# Designing a minibinder against a DUF4279 protein

The target, a DUF4279 domain-containing protein from Gimesia chilikensis: MAYFVSRADEAPLDPDRVESILSAGQSIVQWELVSTVPDLQGTCEFRSRMDQIAEVRVFTALISFEGDEDAILEFALWFQSQYDLPLVFGHPAAPAEIELTSIQTVEDLQSAMEDEWG

The starting design, a 69-residue helical minibinder: NERLEKLLKIFLELSDKLNPRFVRFVLEVPSKSAGDEEAAEWIADELGRYLDDAEEFLEERERRKRRRR

Here is the predicted structure of the unmutated complex.
């Protein structure tokens, strides 16, 4: 699943803030800094409450994903709760992004996806 | 890298149907990797997955539109 998370204001993600959040996250597995691909800061796995896995790739401009959709949605909401600036959730082929700041649950995010992208 | 260039051309041809933030990301990241063969191959793998997923998403939206008629 090629969803992405980026800043609502389209500014780059702050690498120190990303590092602090992902290195300390209880559900983050194997946060690794990467130096071999330009603009790729690092990678990790996110383990959802239902033990599903999202592969997380942090670029300068956005976070991209692979893996279980429910795990991806859970990560997006958790990451917004930690990254105290407004983020959006998107898909490469969806015309509009979803603002994460007012969304509290995976079910609410799924509903927003249906409303905006359906 | 020939594979990366081919994928970028496909993305540009589809760009009118794609998310503008994502298109900007795709154009920015691959251009910085073009001189490094190993990095270009890694990005090409990612781009290939993004393209496959984008095409599936667009096809599913077309199927839903037809069912609503």

The site spans a sheet and its neighbouring loops. The target's strands present Phe4, Arg57, Phe59, Ser64 and Glu66. Around them lie a loop from Thr36 to Leu40, another from His91 to Glu97, the acidic Glu10 and, in a helix, Trp117. The binder meets this surface mainly with its second and third helices and the loop preceding the second.

All structures and outcomes here are computed predictions, and none is measured. Each variant is made from the best design so far and compared with it.

1. Following R49M and F57Y, the binder is predicted to bind much less tightly. Its Arg49 forms a salt bridge with target Glu66, which neutral methionine hardly reaches. Tyr57 gains a hydrogen bond to the backbone of target Trp117 but loses phenylalanine's packing against that residue and Ala94. Either change could be responsible, and both are dropped.

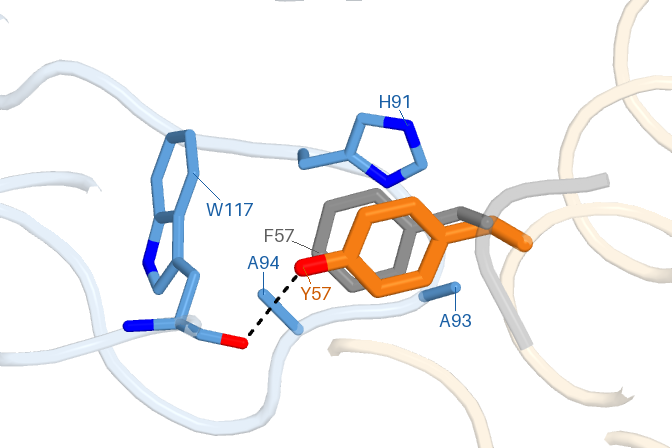
F57Y beside target His91, Ala93, Ala94 and Trp117, with the old side chain gray, the new one orange and the target's residues blue. Dashes in these pictures mark polar contacts in a single prediction; the description keeps to bonds found in a majority of the models.

2. S33V renders the binder neither more nor less potent in the prediction. Serine only grazes target Pro38, whereas valine packs against it. This small nonpolar contact seems to add little by itself, and the starting design stays.

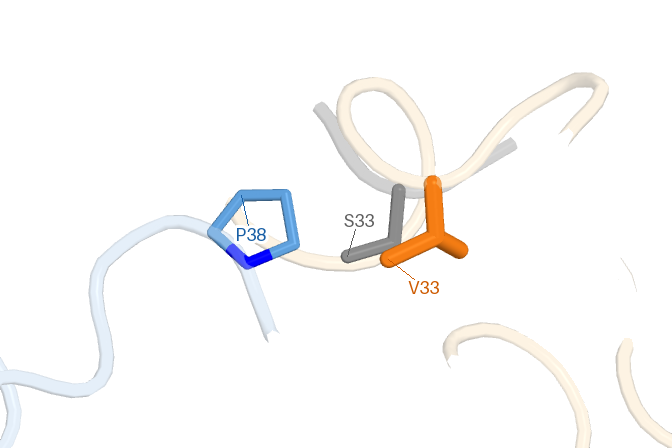
S33V beside target Pro38.

3. When K32T and Y50F are introduced, predicted binding is weakened. The short Thr32 still touches target Pro38 but cannot make lysine's salt bridge to Asp39. Phe50 packs against target Ala2, Ser64 and Pro92, but lacks the hydroxyl that bonded to Ser64. The two polar losses cannot be weighed separately, and neither mutation is kept.

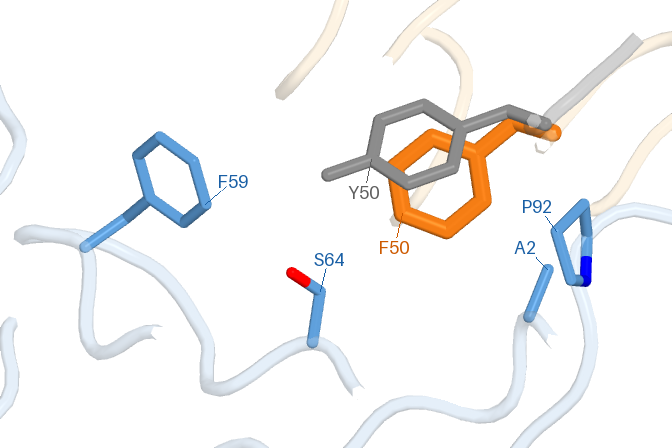
Y50F with target Ala2, Phe59, Ser64 and Pro92.

4. S33V with Y50W makes a tighter binder, according to the model. Val33 again meets target Pro38. Trp50 gives up the hydrogen bond to target Ser64, and its larger ring packs against Met1 and Phe59. Since S33V alone is neutral, tryptophan is the likely source of the gain, perhaps by covering more nonpolar surface. Both mutations are carried forward.

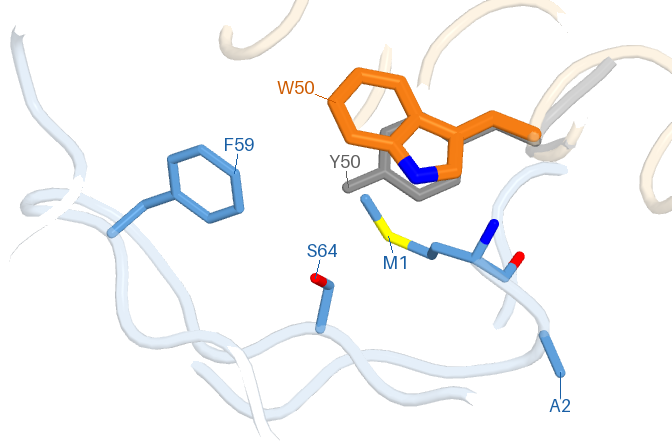
Y50W with target Met1, Ala2, Phe59 and Ser64.

5. With N1S and D53S introduced, predicted affinity rises. Binder position 1 has no lasting target contact before or after. Ser53 keeps aspartate's hydrogen bond to the backbone of target Ala2, trades packing on Met1 for Ala2, and adds a hydrogen bond to His91. A small neutral hydroxyl may suit this spot better than a carboxylate, although D53S is not tested alone. Both are kept.

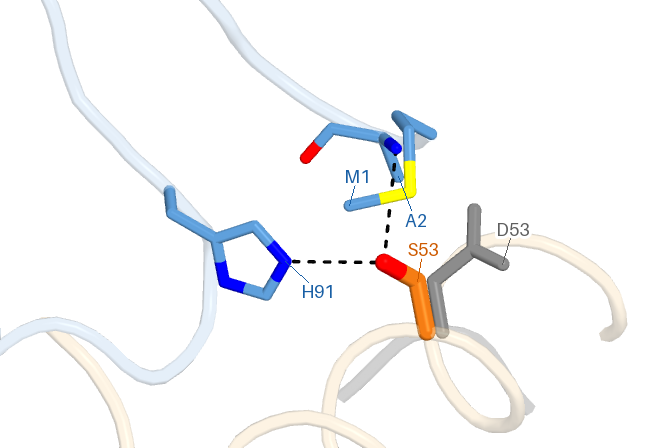
D53S with target Met1, Ala2 and His91.

6. With L18Y and W50K, computed engagement with the target fades sharply. Binder Leu18 rests on target Pro92 and Ala93, while tyrosine only brushes Pro92. Lys50 reaches target Ala2 and hydrogen-bonds to Ser64, but abandons Phe59. Lost nonpolar packing at either position could explain the drop, and the pair is discarded.

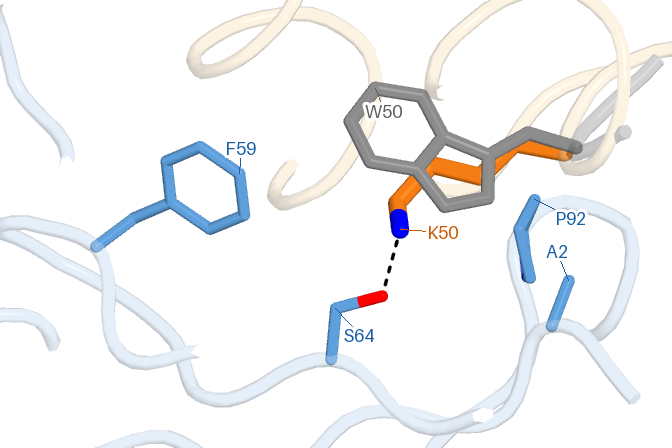
W50K with target Ala2, Phe59, Ser64 and Pro92.

7. Following K17R, the binder is expected to bind as tightly as before. Both side chains are long and positive, and both make only glancing contact with target Ala93. Lys17 stays.

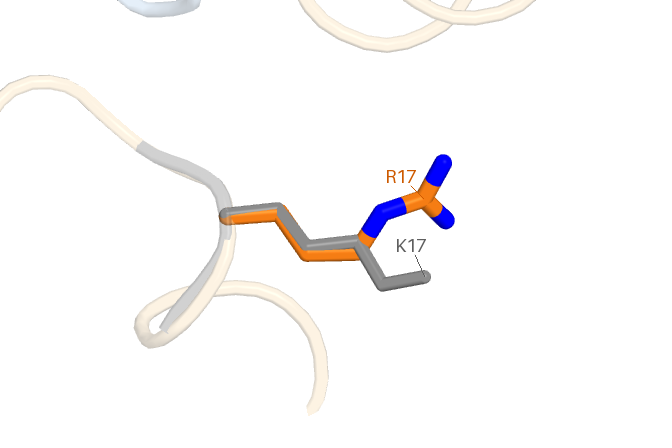
K17R, with no target residue near enough to be drawn.

8. W42F leaves the binder's predicted potency about the same. Tryptophan touches target Val37, Leu40, Arg57 and Phe59, while the smaller phenylalanine keeps only Val37 and Leu40. Covering that aliphatic pair may be enough here. With no gain, Trp42 is retained.

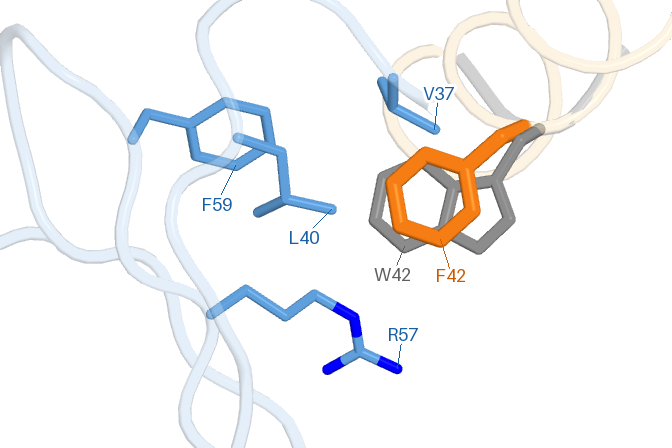
W42F with target Val37, Leu40, Arg57 and Phe59.

9. When A54G is introduced, modelled binding is greatly weakened. Binder Ala54 lightly touches target His91, Pro92 and Ala93, and glycine loses only the touch on Pro92. The contacts hardly explain so large an effect. Glycine's flexibility may destabilize the third helix, or the missing methyl group may leave a cavity. Alanine stays.

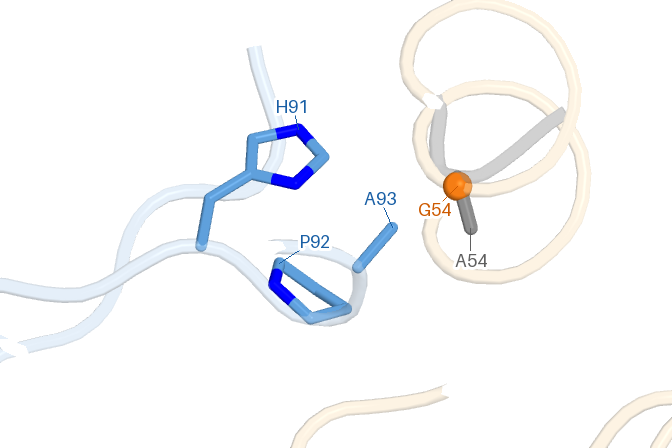
A54G beside target His91, Pro92 and Ala93.

10. F22L with R64A is predicted to make a looser binder. Leu22 meets target Phe4 and Pro92 just as phenylalanine does, and Ala64 loses arginine's faint contact with target Trp117 and Gly118. Elsewhere, binder Trp42 and Trp50 both come away from target Phe59, so the cost may be indirect. Neither mutation is kept.

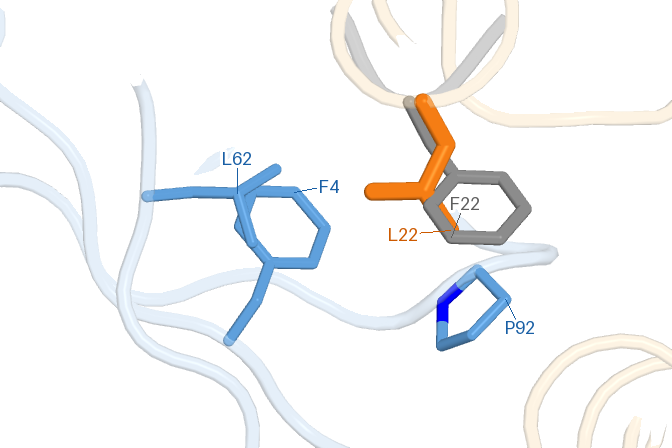
F22L with target Phe4, Leu62 and Pro92.

11. With P30A introduced, computed affinity rises. Neither residue has a stable contact with the target, and nearby changes are mixed: binder Val29 gains target Asp39, while binder Lys32 leaves target Pro38. Proline lacks the amide hydrogen needed for helical hydrogen bonding, so alanine may help by making the second helix more regular. P30A is carried forward.

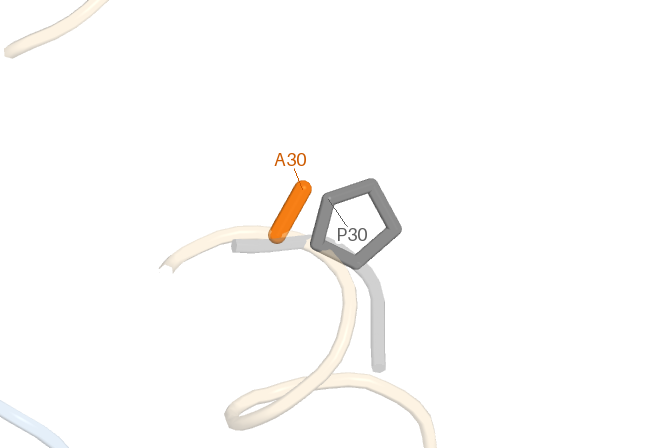
P30A, with no target residue within drawing range.

12. The D36I variant's predicted engagement remains steady. In this binder loop, aspartate skims target Thr36 and Pro38, and isoleucine packs against Pro38. As with S33V, extra nonpolar contact at this proline brings no evident benefit, so Asp36 remains.

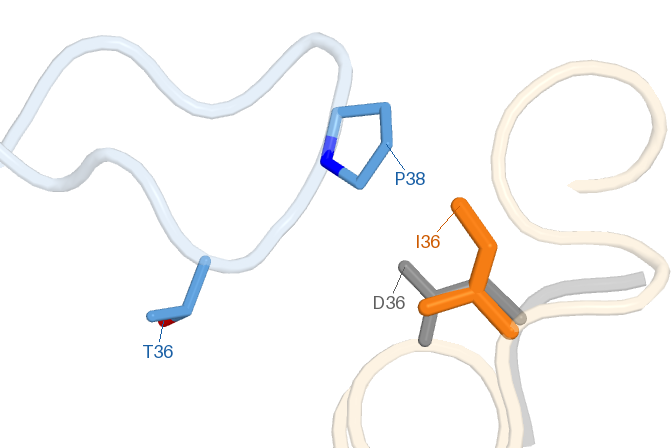
D36I beside target Thr36 and Pro38.

13. Following E46L, the binder is modelled to bind about as tightly as the best design so far. Glutamate forms a salt bridge with target Arg57 but also sits near the negative Glu66. Leucine keeps the packing on Arg57 and removes both attraction and repulsion, which may roughly cancel. Glu46 stays.

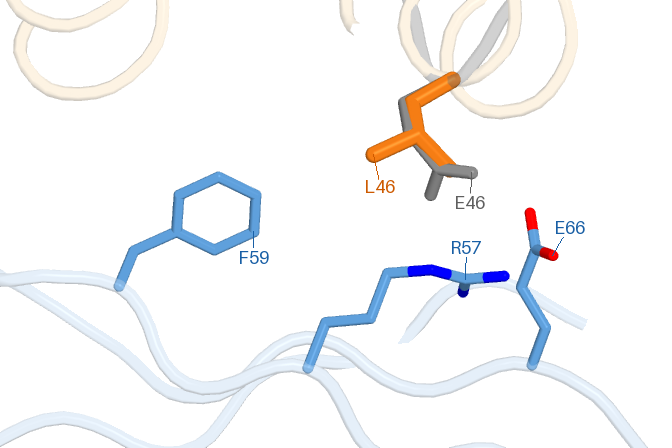
E46L with target Arg57, Phe59 and Glu66.

14. K17A and N19D render the binder neither more nor less potent, by prediction. Position 17 remains marginal to target Ala93. Asp19 keeps its backbone hydrogen bond to target Pro92, but loses asparagine's bonds to Ala94 and Glu97 and its packing on Phe4, and brings a like charge near Glu97. New packing by binder Leu18 and Phe22 may compensate. The pair is not adopted.

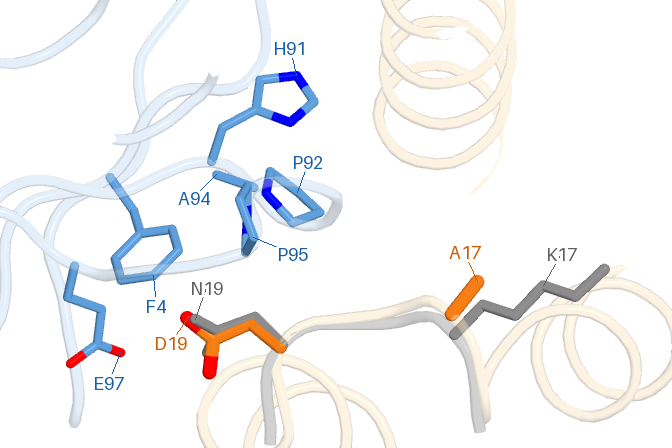
N19D and K17A, with target Phe4, His91, Pro92, Ala94, Pro95 and Glu97.

15. When R21Y is introduced, predicted binding is essentially unchanged. Arginine hydrogen-bonds to target Ser6 and the backbone of Arg7 and Ala8, and forms a salt bridge with Glu97. Tyrosine gives these up, stays against target Glu10 and bonds to the backbone of Ala61, while binder Phe22 gains packing. The polar network appears replaceable, though Arg21 is retained.

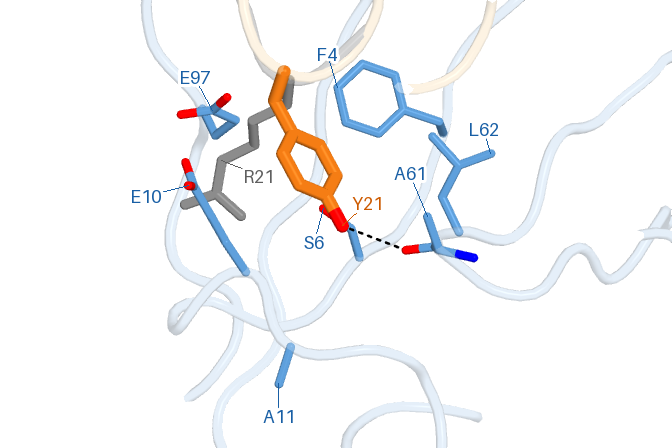
R21Y with target Ser6, Glu10, Ala61, Leu62 and Glu97.

16. F25H is expected to make the binder neither tighter nor looser. Histidine lies against target Phe59 and Leu62 as phenylalanine does, suggesting that a flat ring of similar size serves even when more polar. Phe25 stays.

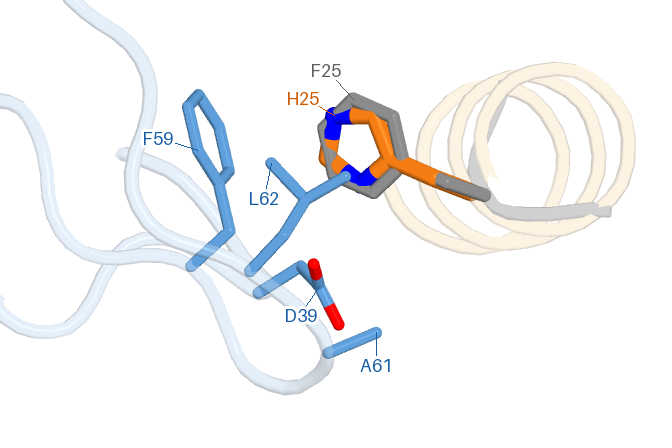
F25H with target Asp39, Phe59, Ala61 and Leu62.

17. With F25M and A39Y introduced, predicted affinity falls steeply. Met25 keeps target Leu62 but loses Phe59. Tyr39 extends alanine's contact with target Val37 to Pro38, while binder Val33 and Ile43 lose their packing on that loop. Either the missing ring or crowding by tyrosine could be the cause, and both mutations are dropped.

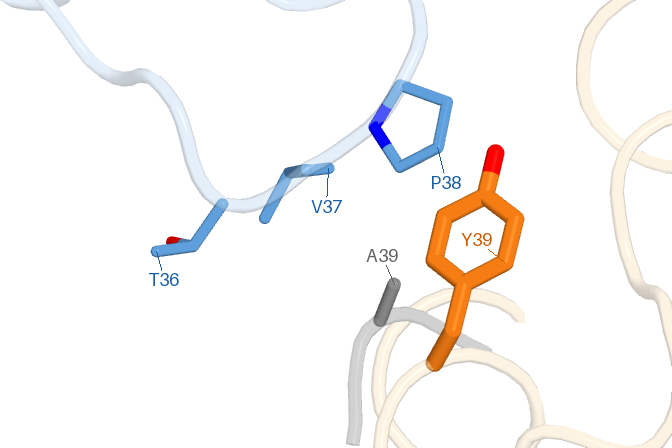
A39Y beside target Thr36, Val37 and Pro38.

18. With F25W and R64Y, modelled engagement fades. Trp25 still meets target Phe59 and Leu62, but binder Trp50 loses Phe59, perhaps displaced by the larger ring. Tyr64 also loosens arginine's contact with target Gly118. The two effects are not separated, and the best design so far stands.

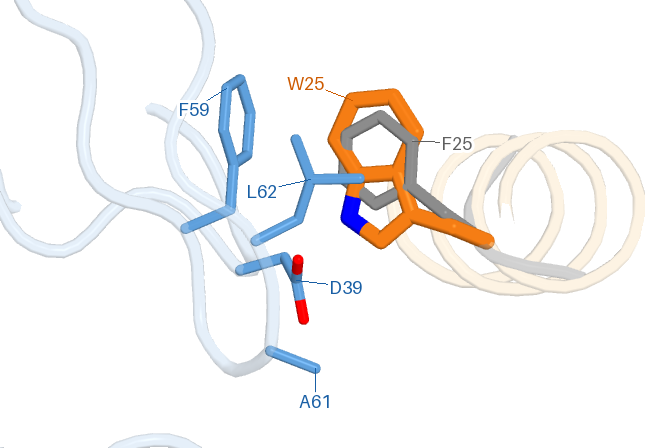
F25W with target Asp39, Phe59, Ala61 and Leu62.

19. Following F22M and F57W, the binder is predicted to bind less tightly. Met22 keeps target Pro92 and adds Phe4, and Trp57 retains target His91, Ala93, Ala94 and Trp117. These contacts do not explain the decline, but binder Trp50 again leaves target Phe59 and binder Arg64 leaves Gly118, hinting at a shifted fit. Neither mutation is kept.

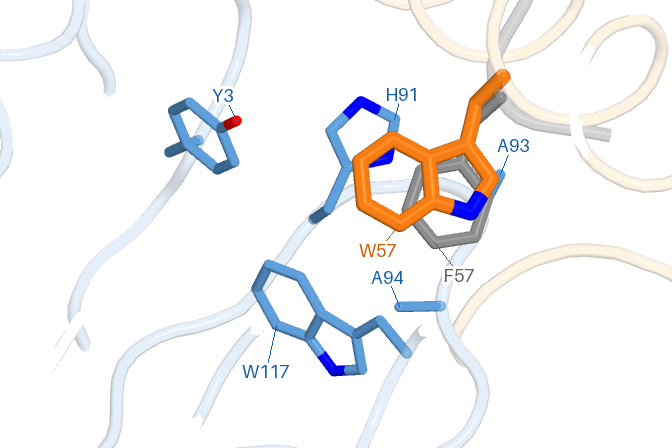
F57W with target Tyr3, His91, Ala93, Ala94 and Trp117.

The best design overall is variant 11, which carries N1S, P30A, S33V, Y50W and D53S. It is predicted to bind far better than the starting design, with a confidently modelled interface.

Its sequence: SERLEKLLKIFLELSDKLNPRFVRFVLEVASKVAGDEEAAEWIADELGRWLDSAEEFLEERERRKRRRR

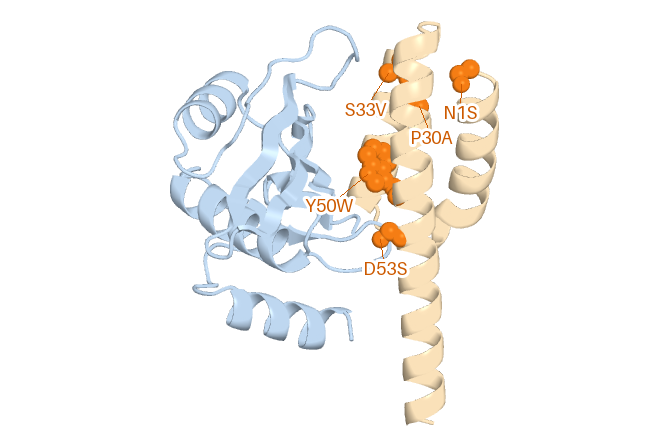
The final complex, with the target pale blue, the binder pale orange and side chains that differ from the start as orange spheres.

For this target, the predictions favor nonpolar cover across the sheet and its flanking loops. At binder position 50 they favor tryptophan reaching target Phe59, a contact lost in several weaker variants. Position 25 suits a modest ring against target Phe59 and Leu62, and position 42 an aromatic against Val37 and Leu40. Binder Leu18, Phe22 and Phe57 line the target loop around Pro92 and Ala93. Every variant replacing them fares worse, though always with a second mutation present.

The predictions also favor small residues that fit the helices: alanine at binder positions 30 and 54 and, less certainly, serine at 53 beside target His91. Binder Lys32 and Arg49 are prudent to keep opposite target Asp39 and Glu66, although neither is tested alone. The side-chain polar contacts at binder positions 19, 21 and 46 appear more negotiable, and extra packing on target Pro38 gains little by itself. The clearest things to avoid in the binder are proline at 30 and glycine at 54, with lysine at 50 and bulk at 39 also suspect.